How does a small protein grip a helical surface where exposed aromatic and aliphatic side chains lie among amides and charges of both signs? Covering the greasy groups is favorable, but any polar group covered with them loses water and needs a new partner. This site, on a bacterial TolC family protein, poses that problem to an 80-residue minibinder.

Target sequence: MASWNFWEWGRTKYGENAKRRRLSQAKIARQKTIDQARLEVEVSYLKARESEKNILAVEKAVEQAKENRRITEERYKEQVATSVDTLVAQNLLTITQVNFFNALYDFKIAEAFLQKAANLEILE

Starting binder sequence: DDFEKLLQQLTVAAEKLFDLIHRDDDDDDDDDDDDDIEEEKEELKEFLENILDKLKEMDDDGNPTVQTVITAAKKLIALL

Folding the sequences together gives this model.
Amino acid sequence: MASWNFWEWGRTKYGENAKRRRLSQAKIARQKTIDQARLEVEVSYLKARESEKNILAVEKAVEQAKENRRITEERYKEQVATSVDTLVAQNLLTITQVNFFNALYDFKIAEAFLQKAANLEILE
Amino acid sequence: DDFEKLLQQLTVAAEKLFDLIHRDDDDDDDDDDDDDIEEEKEELKEFLENILDKLKEMDDDGNPTVQTVITAAKKLIALL
Repeated sequence: MASWNFWEWGRTKYGENAKRRRLSQAKIARQKTIDQARLEVEVSYLKARESEKNILAVEKAVEQAKENRRITEERYKEQVATSVDTLVAQNLLTITQVNFFNALYDFKIAEAFLQKAANLEILE
Repeated sequence: DDFEKLLQQLTVAAEKLFDLIHRDDDDDDDDDDDDDIEEEKEELKEFLENILDKLKEMDDDGNPTVQTVITAAKKLIALL
């Protein structure tokens, strides 16, 4: 008598397929979490790099605002610019200098977020 | 005028802070640089605190422009 049982084989096969499907879903969910952590590191890296480049750009803007104020003061002395023109130039210089200070701060904050994101990726 | 001089000093200090950040990043094999960088950070911090004190003395009735600069100076000090 063959001991092969068609009903037992079918029931065992369905149970193994259901287990395999649940393991595959858990593996996909874990991979999705890993991919999300890597994306966060990449975004944080690009933000830190962009913040660093912004420091250089704002530093150049400070030099341009200083020159604009110097020229405007000379034109005011020559009576071809008004006191309103000198006030505007001074305000622009002040705003640009503050932007430079904030750009340095923003870069260090972005760097700290990158370090945090990289550490969380390692923790698995 | 005095406010503008303090802003210029803050800008120079911020440029030095940016340079220190870059040197801290490039430290490969030179242990002597660590001691120099820490001393430069302390000197820069004292310089910035002196500027901040002077800015606070200029704070007439909570002038928004002066307050904005004070806030930014505090942020720079917090990095050190």

Every structure and effect described here comes from a computed prediction of the interface, not from measurement.

The starting binder meets the target with its first and third helices, both of which touch target Phe101. Each variant is built from and compared with the template, meaning the best design so far. Substitutions are always in the binder, and target residues are marked as such.

Problem: Does the variant with Ala14Met, Glu15Tyr and Phe18Trp improve predicted binding?

Solution: No, it is a large regression. In the template's first helix, Ala14 lies against target Phe100 and Phe101, Glu15 touches target Phe100 near the like charge of target Glu63, and Phe18 covers target Ile55, Leu56 and Leu104. The variant cannot be placed reliably on the target. Enlarging three side chains on one face may crowd the interface, though none can be singled out.

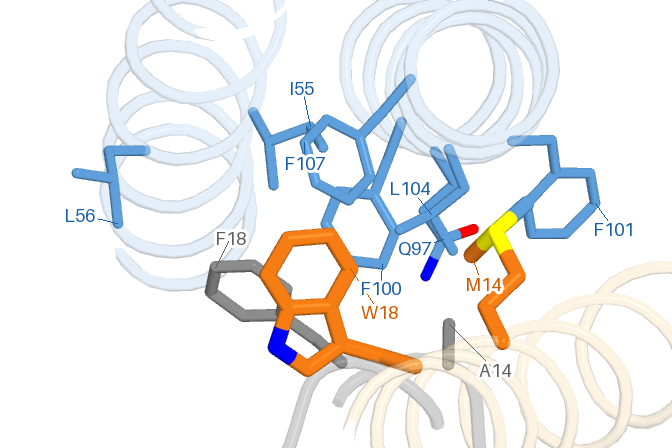
Phe18Trp and Ala14Met beside target Ile55, Leu56, Phe100, Phe101 and Leu104, with old side chains gray, new ones orange and target residues blue. Dashes in these pictures mark polar contacts in a single prediction; only those that persist from model to model count as bonds in the text.

Problem: True or false: with Phe3Leu, the binder is predicted to bind less well than the template.

Solution: True, and by a wide margin. Phe3, early in the first helix, only grazes target Thr94, yet with leucine there is no dependable model of the complex. So slight a contact does not explain the loss; the ring may help support the binder's own fold.

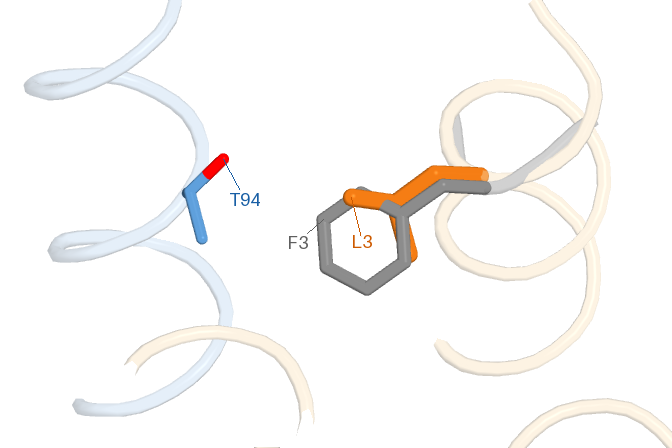
Phe3Leu overlaid on the template's pose, beside target Thr94.

Problem: Quick question: does Leu79Val strengthen predicted binding?

Solution: Yes, predicted binding goes up. Leu79, at the end of the third helix, rests against target Leu104, Tyr105 and Lys108, and valine keeps the last two. A shorter hydrophobic side chain may let the helix end settle more comfortably, although the contacts alone do not show why. This variant becomes the template.

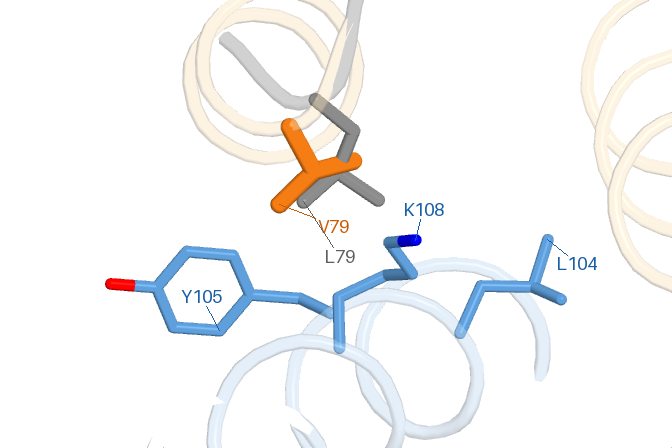
Leu79Val with target Leu104, Tyr105 and Lys108.

Problem: Does combining Gln8His, Ala14Leu and Lys75Arg represent an improvement in modelled binding?

Solution: No, it is a severe setback. In the template, Gln8 brushes target Lys66 and Gln97, Ala14 faces target Phe100 and Phe101, and Lys75 of the third helix hydrogen-bonds to target Asn102 while lying against target Tyr105. No trustworthy arrangement emerges for the variant. A larger residue at binder position 14 is again a suspect, but the other substitutions could contribute.

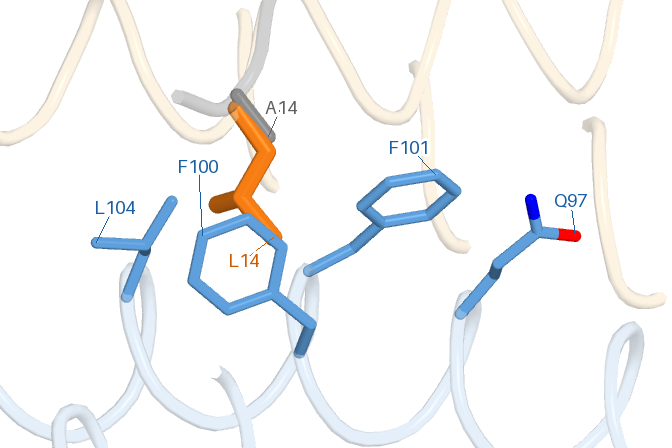
Ala14Leu overlaid on the template's pose, with target Gln97, Phe100, Phe101 and Leu104.

Problem: True or false: with Leu7Asp, Ala14Trp and Leu17Phe, expected binding falls below that of the template.

Solution: True, it is expected to fall far below. Along the first helix, Leu7 contacts target Thr94, Gln97 and Phe101, Ala14 meets target Phe100 and Phe101, and Leu17 just reaches target Leu104. The variant's placement is too uncertain to give new contacts. Both a charge beside an aromatic ring and extra bulk at close quarters are plausible causes.

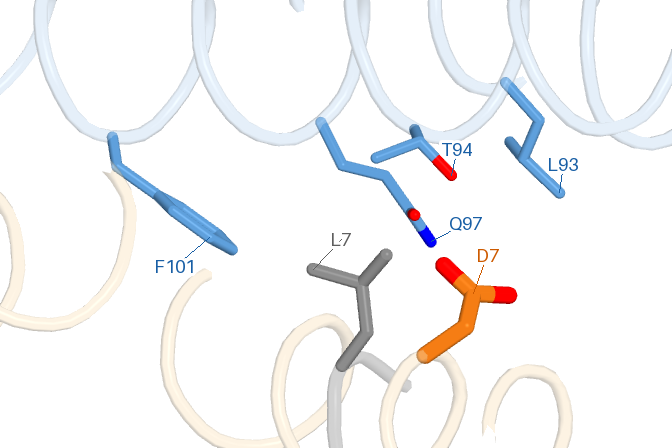
Leu7Asp overlaid on the template's pose, with target Leu93, Thr94, Gln97 and Phe101.

Problem: In brief, do Leu7Glu, Val69Asp and Ala72Ile make predicted binding better?

Solution: No, they make it much worse. In the template, Leu7 and Ala72 both touch target Phe101, and Val69 skims target Val98. The variant docks differently: Glu7 and Asp69 form salt bridges with target Arg49, close to the like charge of target Glu52, and Ile72 meets target Tyr45. Putting acids on a hydrophobic face probably disfavors the original pose, and new salt bridges need not mean a better interface.

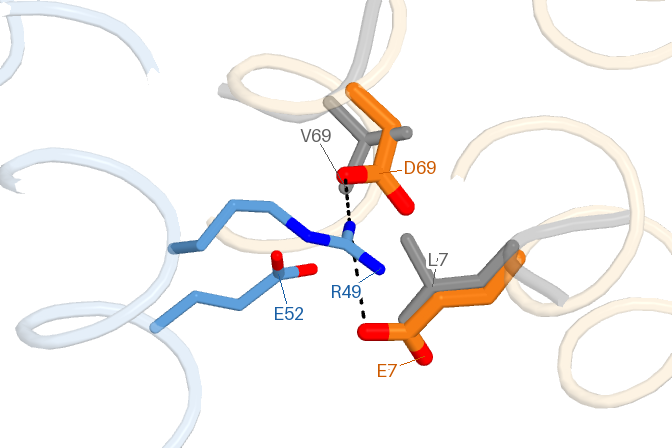
Leu7Glu and Val69Asp near target Arg49 and Glu52, with the template overlaid on the variant's pose.

Problem: Is the variant with Phe18Leu, Val69His and Ala72Thr an improvement in computed binding?

Solution: No, it is a large step back. The template's Phe18 spans target Ile55, Leu56, Glu59 and Leu104, while Val69 and Ala72 face target Val98 and Phe101 respectively. The variant finds no convincing position. It shrinks one hydrophobic contact and puts larger, more polar groups at two others, and these effects cannot be separated here.

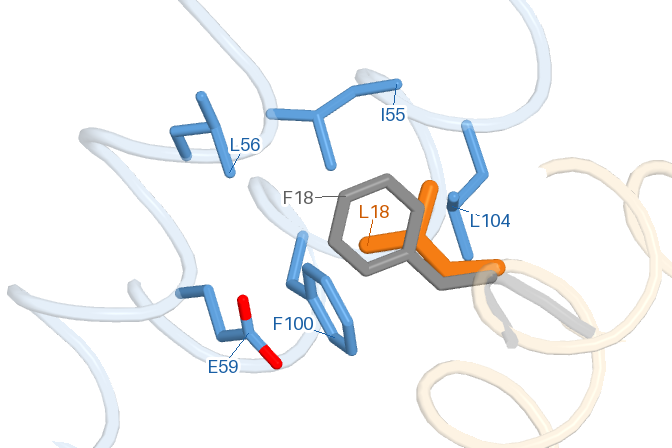
Phe18Leu overlaid on the template's pose, with target Ile55, Leu56, Glu59, Phe100 and Leu104.

Problem: True or false: with Asp25Arg, the binder is no longer predicted to bind as well as the template.

Solution: False; it is predicted to bind about as well. Asp25, at the far end of the first helix, sits near the like charge of target Glu52. Arginine turns that into a salt bridge and also leans on target Phe107. Such a pairing may be worth little at the rim, where water screens charges. The template keeps Asp25.

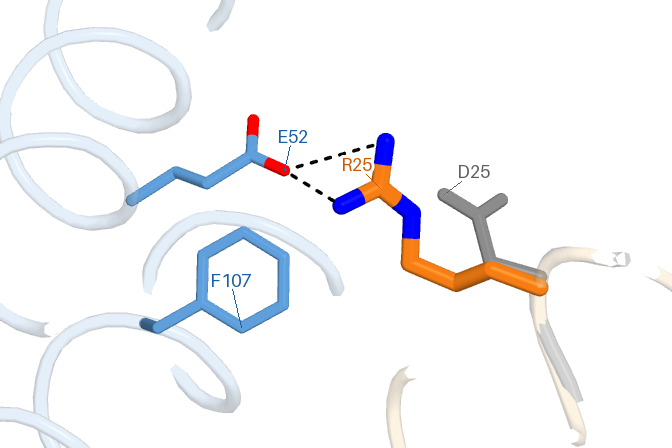
Asp25Arg with target Glu52 and Phe107.

Problem: Quick question: does Ala14Tyr raise predicted affinity?

Solution: No, predicted affinity drops sharply. Alanine's methyl group fits against target Phe100 and Phe101, whereas tyrosine leaves the binder without a reliable docking position. This substitution isolates position 14 and suggests that there is little room there. The same reading fits the earlier variants carrying methionine, leucine or tryptophan.

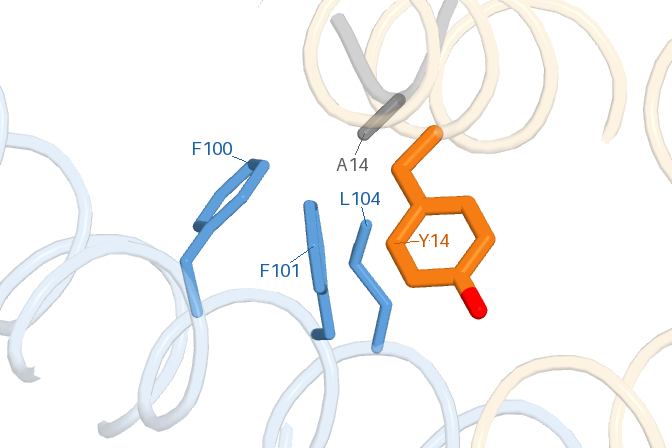
Ala14Tyr with target Phe100, Phe101 and Leu104.

Problem: Does the Glu4Ala variant represent an improvement in predicted binding?

Solution: No, it is a major regression. Glu4, near the start of the first helix, forms a salt bridge with target Arg69 and lies against target Gln90. Alanine has neither the charge nor the reach, and the modelled complex becomes uncertain. An acidic partner for target Arg69 appears to help anchor this end.

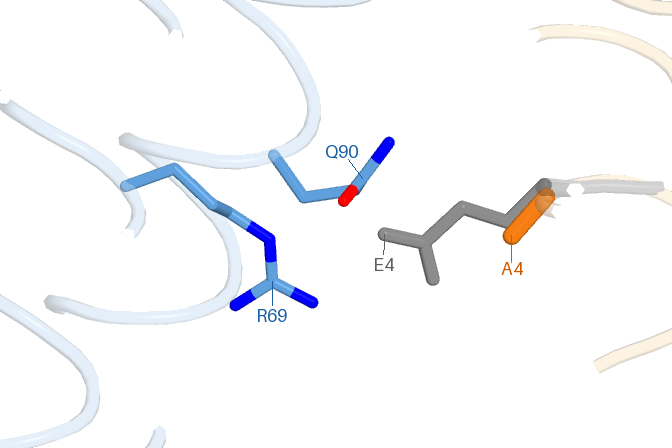
Glu4Ala overlaid on the template's pose, with target Arg69 and Gln90.

Problem: True or false: Thr11Asp leaves modelled binding weaker than the template's.

Solution: True, much weaker in the model. Thr11, in the first helix, hydrogen-bonds to target Gln97 and touches target Phe101. Aspartate still touches target Gln97 and gains a salt bridge with target Lys66, but loses the hydrogen bond and the ring contact. Threonine's hydroxyl and methyl probably suit this half-polar, half-greasy spot better than a carboxylate does.

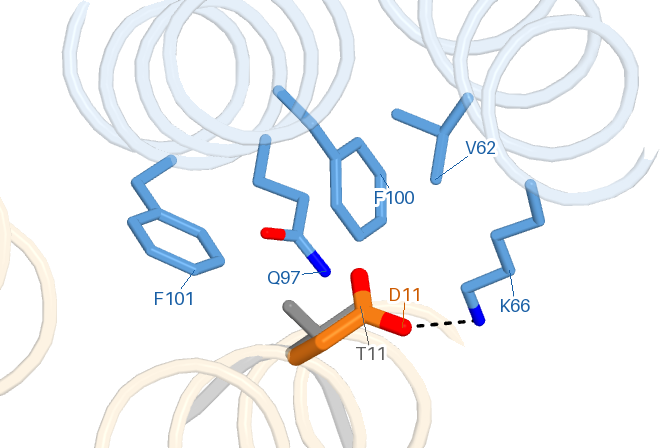
Thr11Asp with target Val62, Lys66, Gln97, Phe100 and Phe101.

Problem: In brief, do Leu7Val, Gln8Asp and Glu42Lys make predicted binding better?

Solution: Yes, predicted binding rises. Where Gln8 only brushes target Lys66 and Gln97, Asp8 makes a salt bridge with target Arg69 and a hydrogen bond to target Gln97. Val7 keeps leucine's contact with target Gln97 but gives up target Thr94 and Phe101. Position 42, in the second helix, has no lasting target contact before or after. The new polar pairings are a plausible source of the gain, though no variant isolates them. All three substitutions join Val79 in the template.

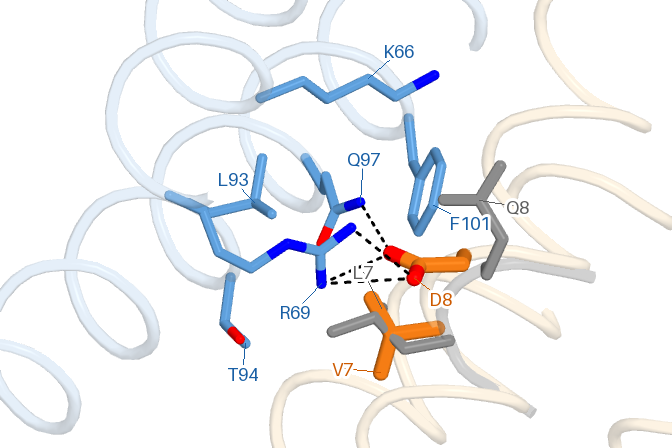
Leu7Val and Gln8Asp with target Lys66, Arg69, Thr94, Gln97 and Phe101.

Problem: Does the variant with Leu6Arg, Pro64Glu and Ala72Ser improve computed binding?

Solution: No, it is far worse. Neither Leu6 in the first helix nor Pro64 in the third consistently touches the target, while Ala72 rests on target Phe101. The variant has no well-defined bound position. The contacts do not settle the cause, which could be a disturbance of the binder's own fold.

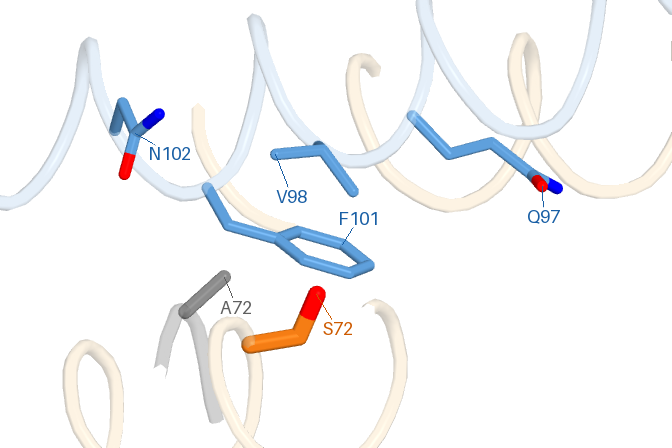
Ala72Ser overlaid on the template's pose, with target Gln97, Val98, Phe101 and Asn102.

Problem: True or false: with Asp25Arg, Lys54Glu and Ala72Ser, the binder is expected to bind less well than the template.

Solution: False; expected binding is about equal, and the template stays. Arg25 removes an acid that now lies near target Glu111, and it touches target Phe107. Position 54, in the second helix, remains out of steady contact. Ser72 keeps alanine's contact with target Phe101, and its tolerance here points to Leu6Arg, Pro64Glu or both as the likelier trouble in the previous variant.

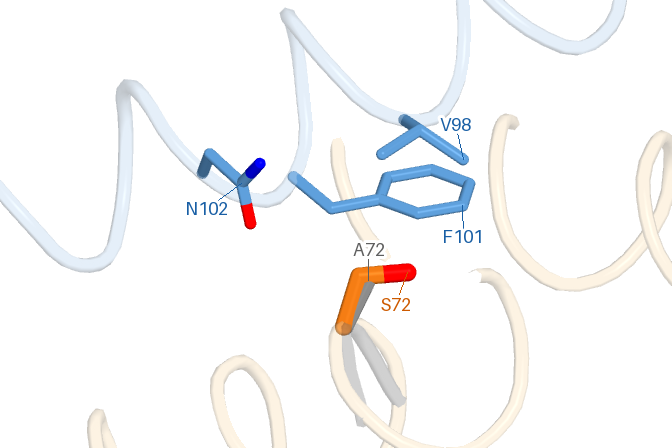
Ala72Ser with target Val98, Phe101 and Asn102.

Problem: Quick question: do Ile21Val, Val69Leu and Leu76Met strengthen predicted binding?

Solution: No, they weaken it greatly. In the template, Ile21 of the first helix meets target Phe107; in the third, Val69 lightly touches target Thr94 and Val98, and Leu76 covers target Phe101 and Leu104. The variant cannot be docked with any certainty. All three side chains remain hydrophobic, so shape seems to matter, though the responsible position is unknown.

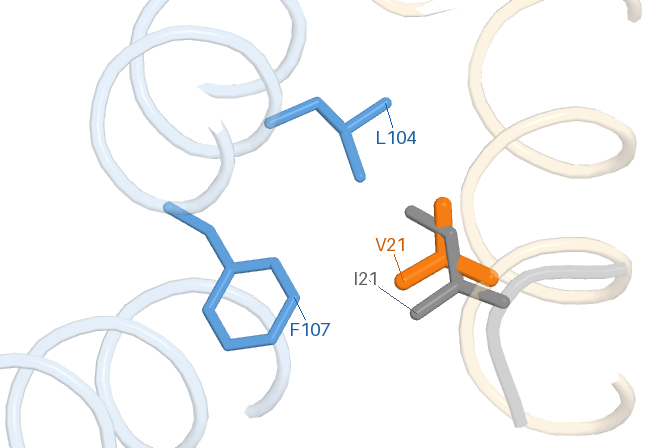
Ile21Val overlaid on the template's pose, with target Leu104 and Phe107.

Problem: Does Phe18Leu alone represent an improvement in predicted binding?

Solution: No; predicted binding is neither better nor worse, and Phe18 stays. Leucine keeps target Ile55 and Leu104, loses target Leu56 and Glu59, and picks up target Phe100. This hydrophobic patch apparently accepts either side chain. The earlier loss involving Phe18Leu therefore more likely reflects Val69His or Ala72Thr, although that variant has a different template.

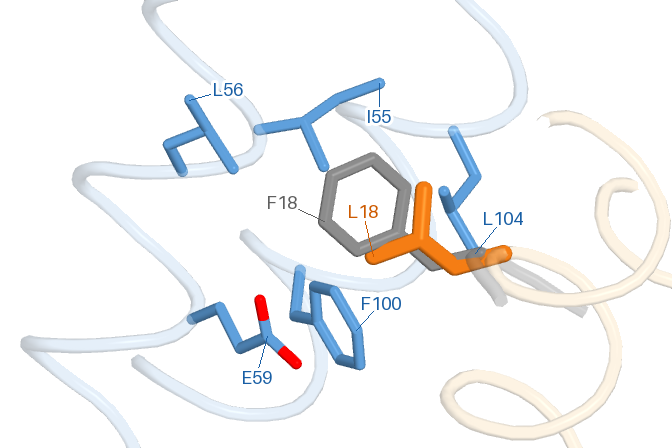
Phe18Leu with target Ile55, Leu56, Glu59, Phe100 and Leu104.

Problem: True or false: with Asp61Asn, Gln67Lys and Ala72Ser, modelled binding falls short of the template's.

Solution: False; modelled binding is about the same, and the template is retained. Position 61 in a loop and position 67 in the third helix make no persistent target contact in either form. Ser72 lies against target Phe101, as alanine does, and adds a hydrogen bond to target Asn102. That bond may only repay the cost of taking the hydroxyl out of water.

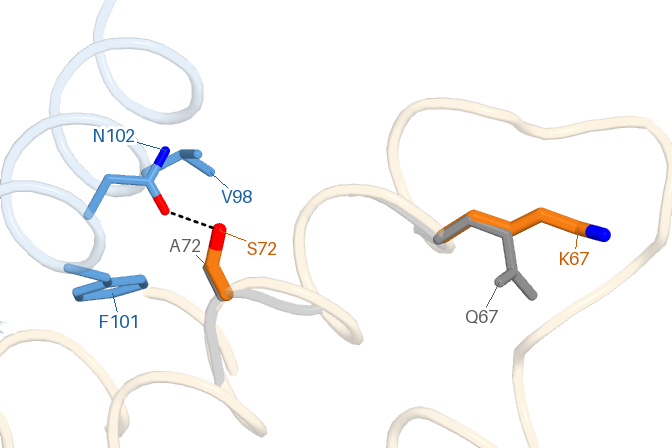
Ala72Ser and Gln67Lys with target Val98, Phe101 and Asn102.

The best design overall carries Leu7Val, Gln8Asp, Glu42Lys and Leu79Val. It is predicted to bind far better than the starting binder, and its interface is modelled with confidence.

Final binder sequence: DDFEKLVDQLTVAAEKLFDLIHRDDDDDDDDDDDDDIEEEKKELKEFLENILDKLKEMDDDGNPTVQTVITAAKKLIAVL

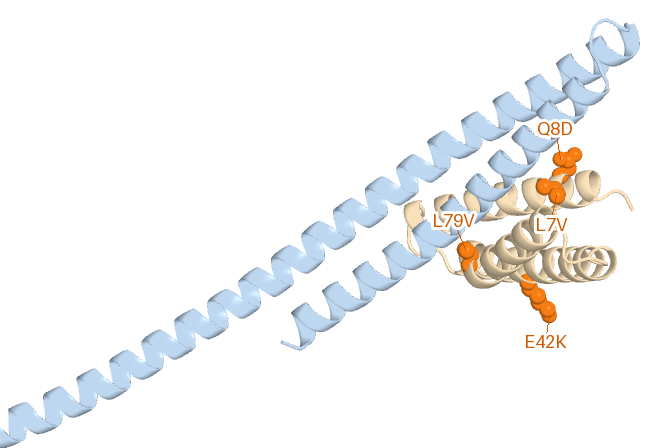
The whole final complex, with the target pale blue, the binder pale orange and the side chains that differ from the start as orange spheres.

The predictions favor a closely fitted hydrophobic center around target Phe100, Phe101 and Leu104. The binder supplies small side chains there, alanine at 14 and alanine or serine at 72, flanked by Leu10 and Leu76. Position 18 takes phenylalanine or leucine, Ile21 meets target Phe107, and valine is preferred to leucine at 79, beside target Tyr105 and Lys108.

They also favor well-placed polar partners: Thr11 for target Gln97, and acids at binder positions 4 and 8 near target Arg69. In the final design Asp8 holds that salt bridge, Glu4 lies against target Gln90, and Lys75 keeps its hydrogen bond to target Asn102. Arginine at binder position 25 brings no evident gain.

The predictions argue against bulk at 14, aspartate at 11, alanine at 4 and leucine in place of Phe3. Less certainly, because these substitutions come only in groups, they also disfavor acids at 7, replacements for Val69 and residues larger than serine at 72.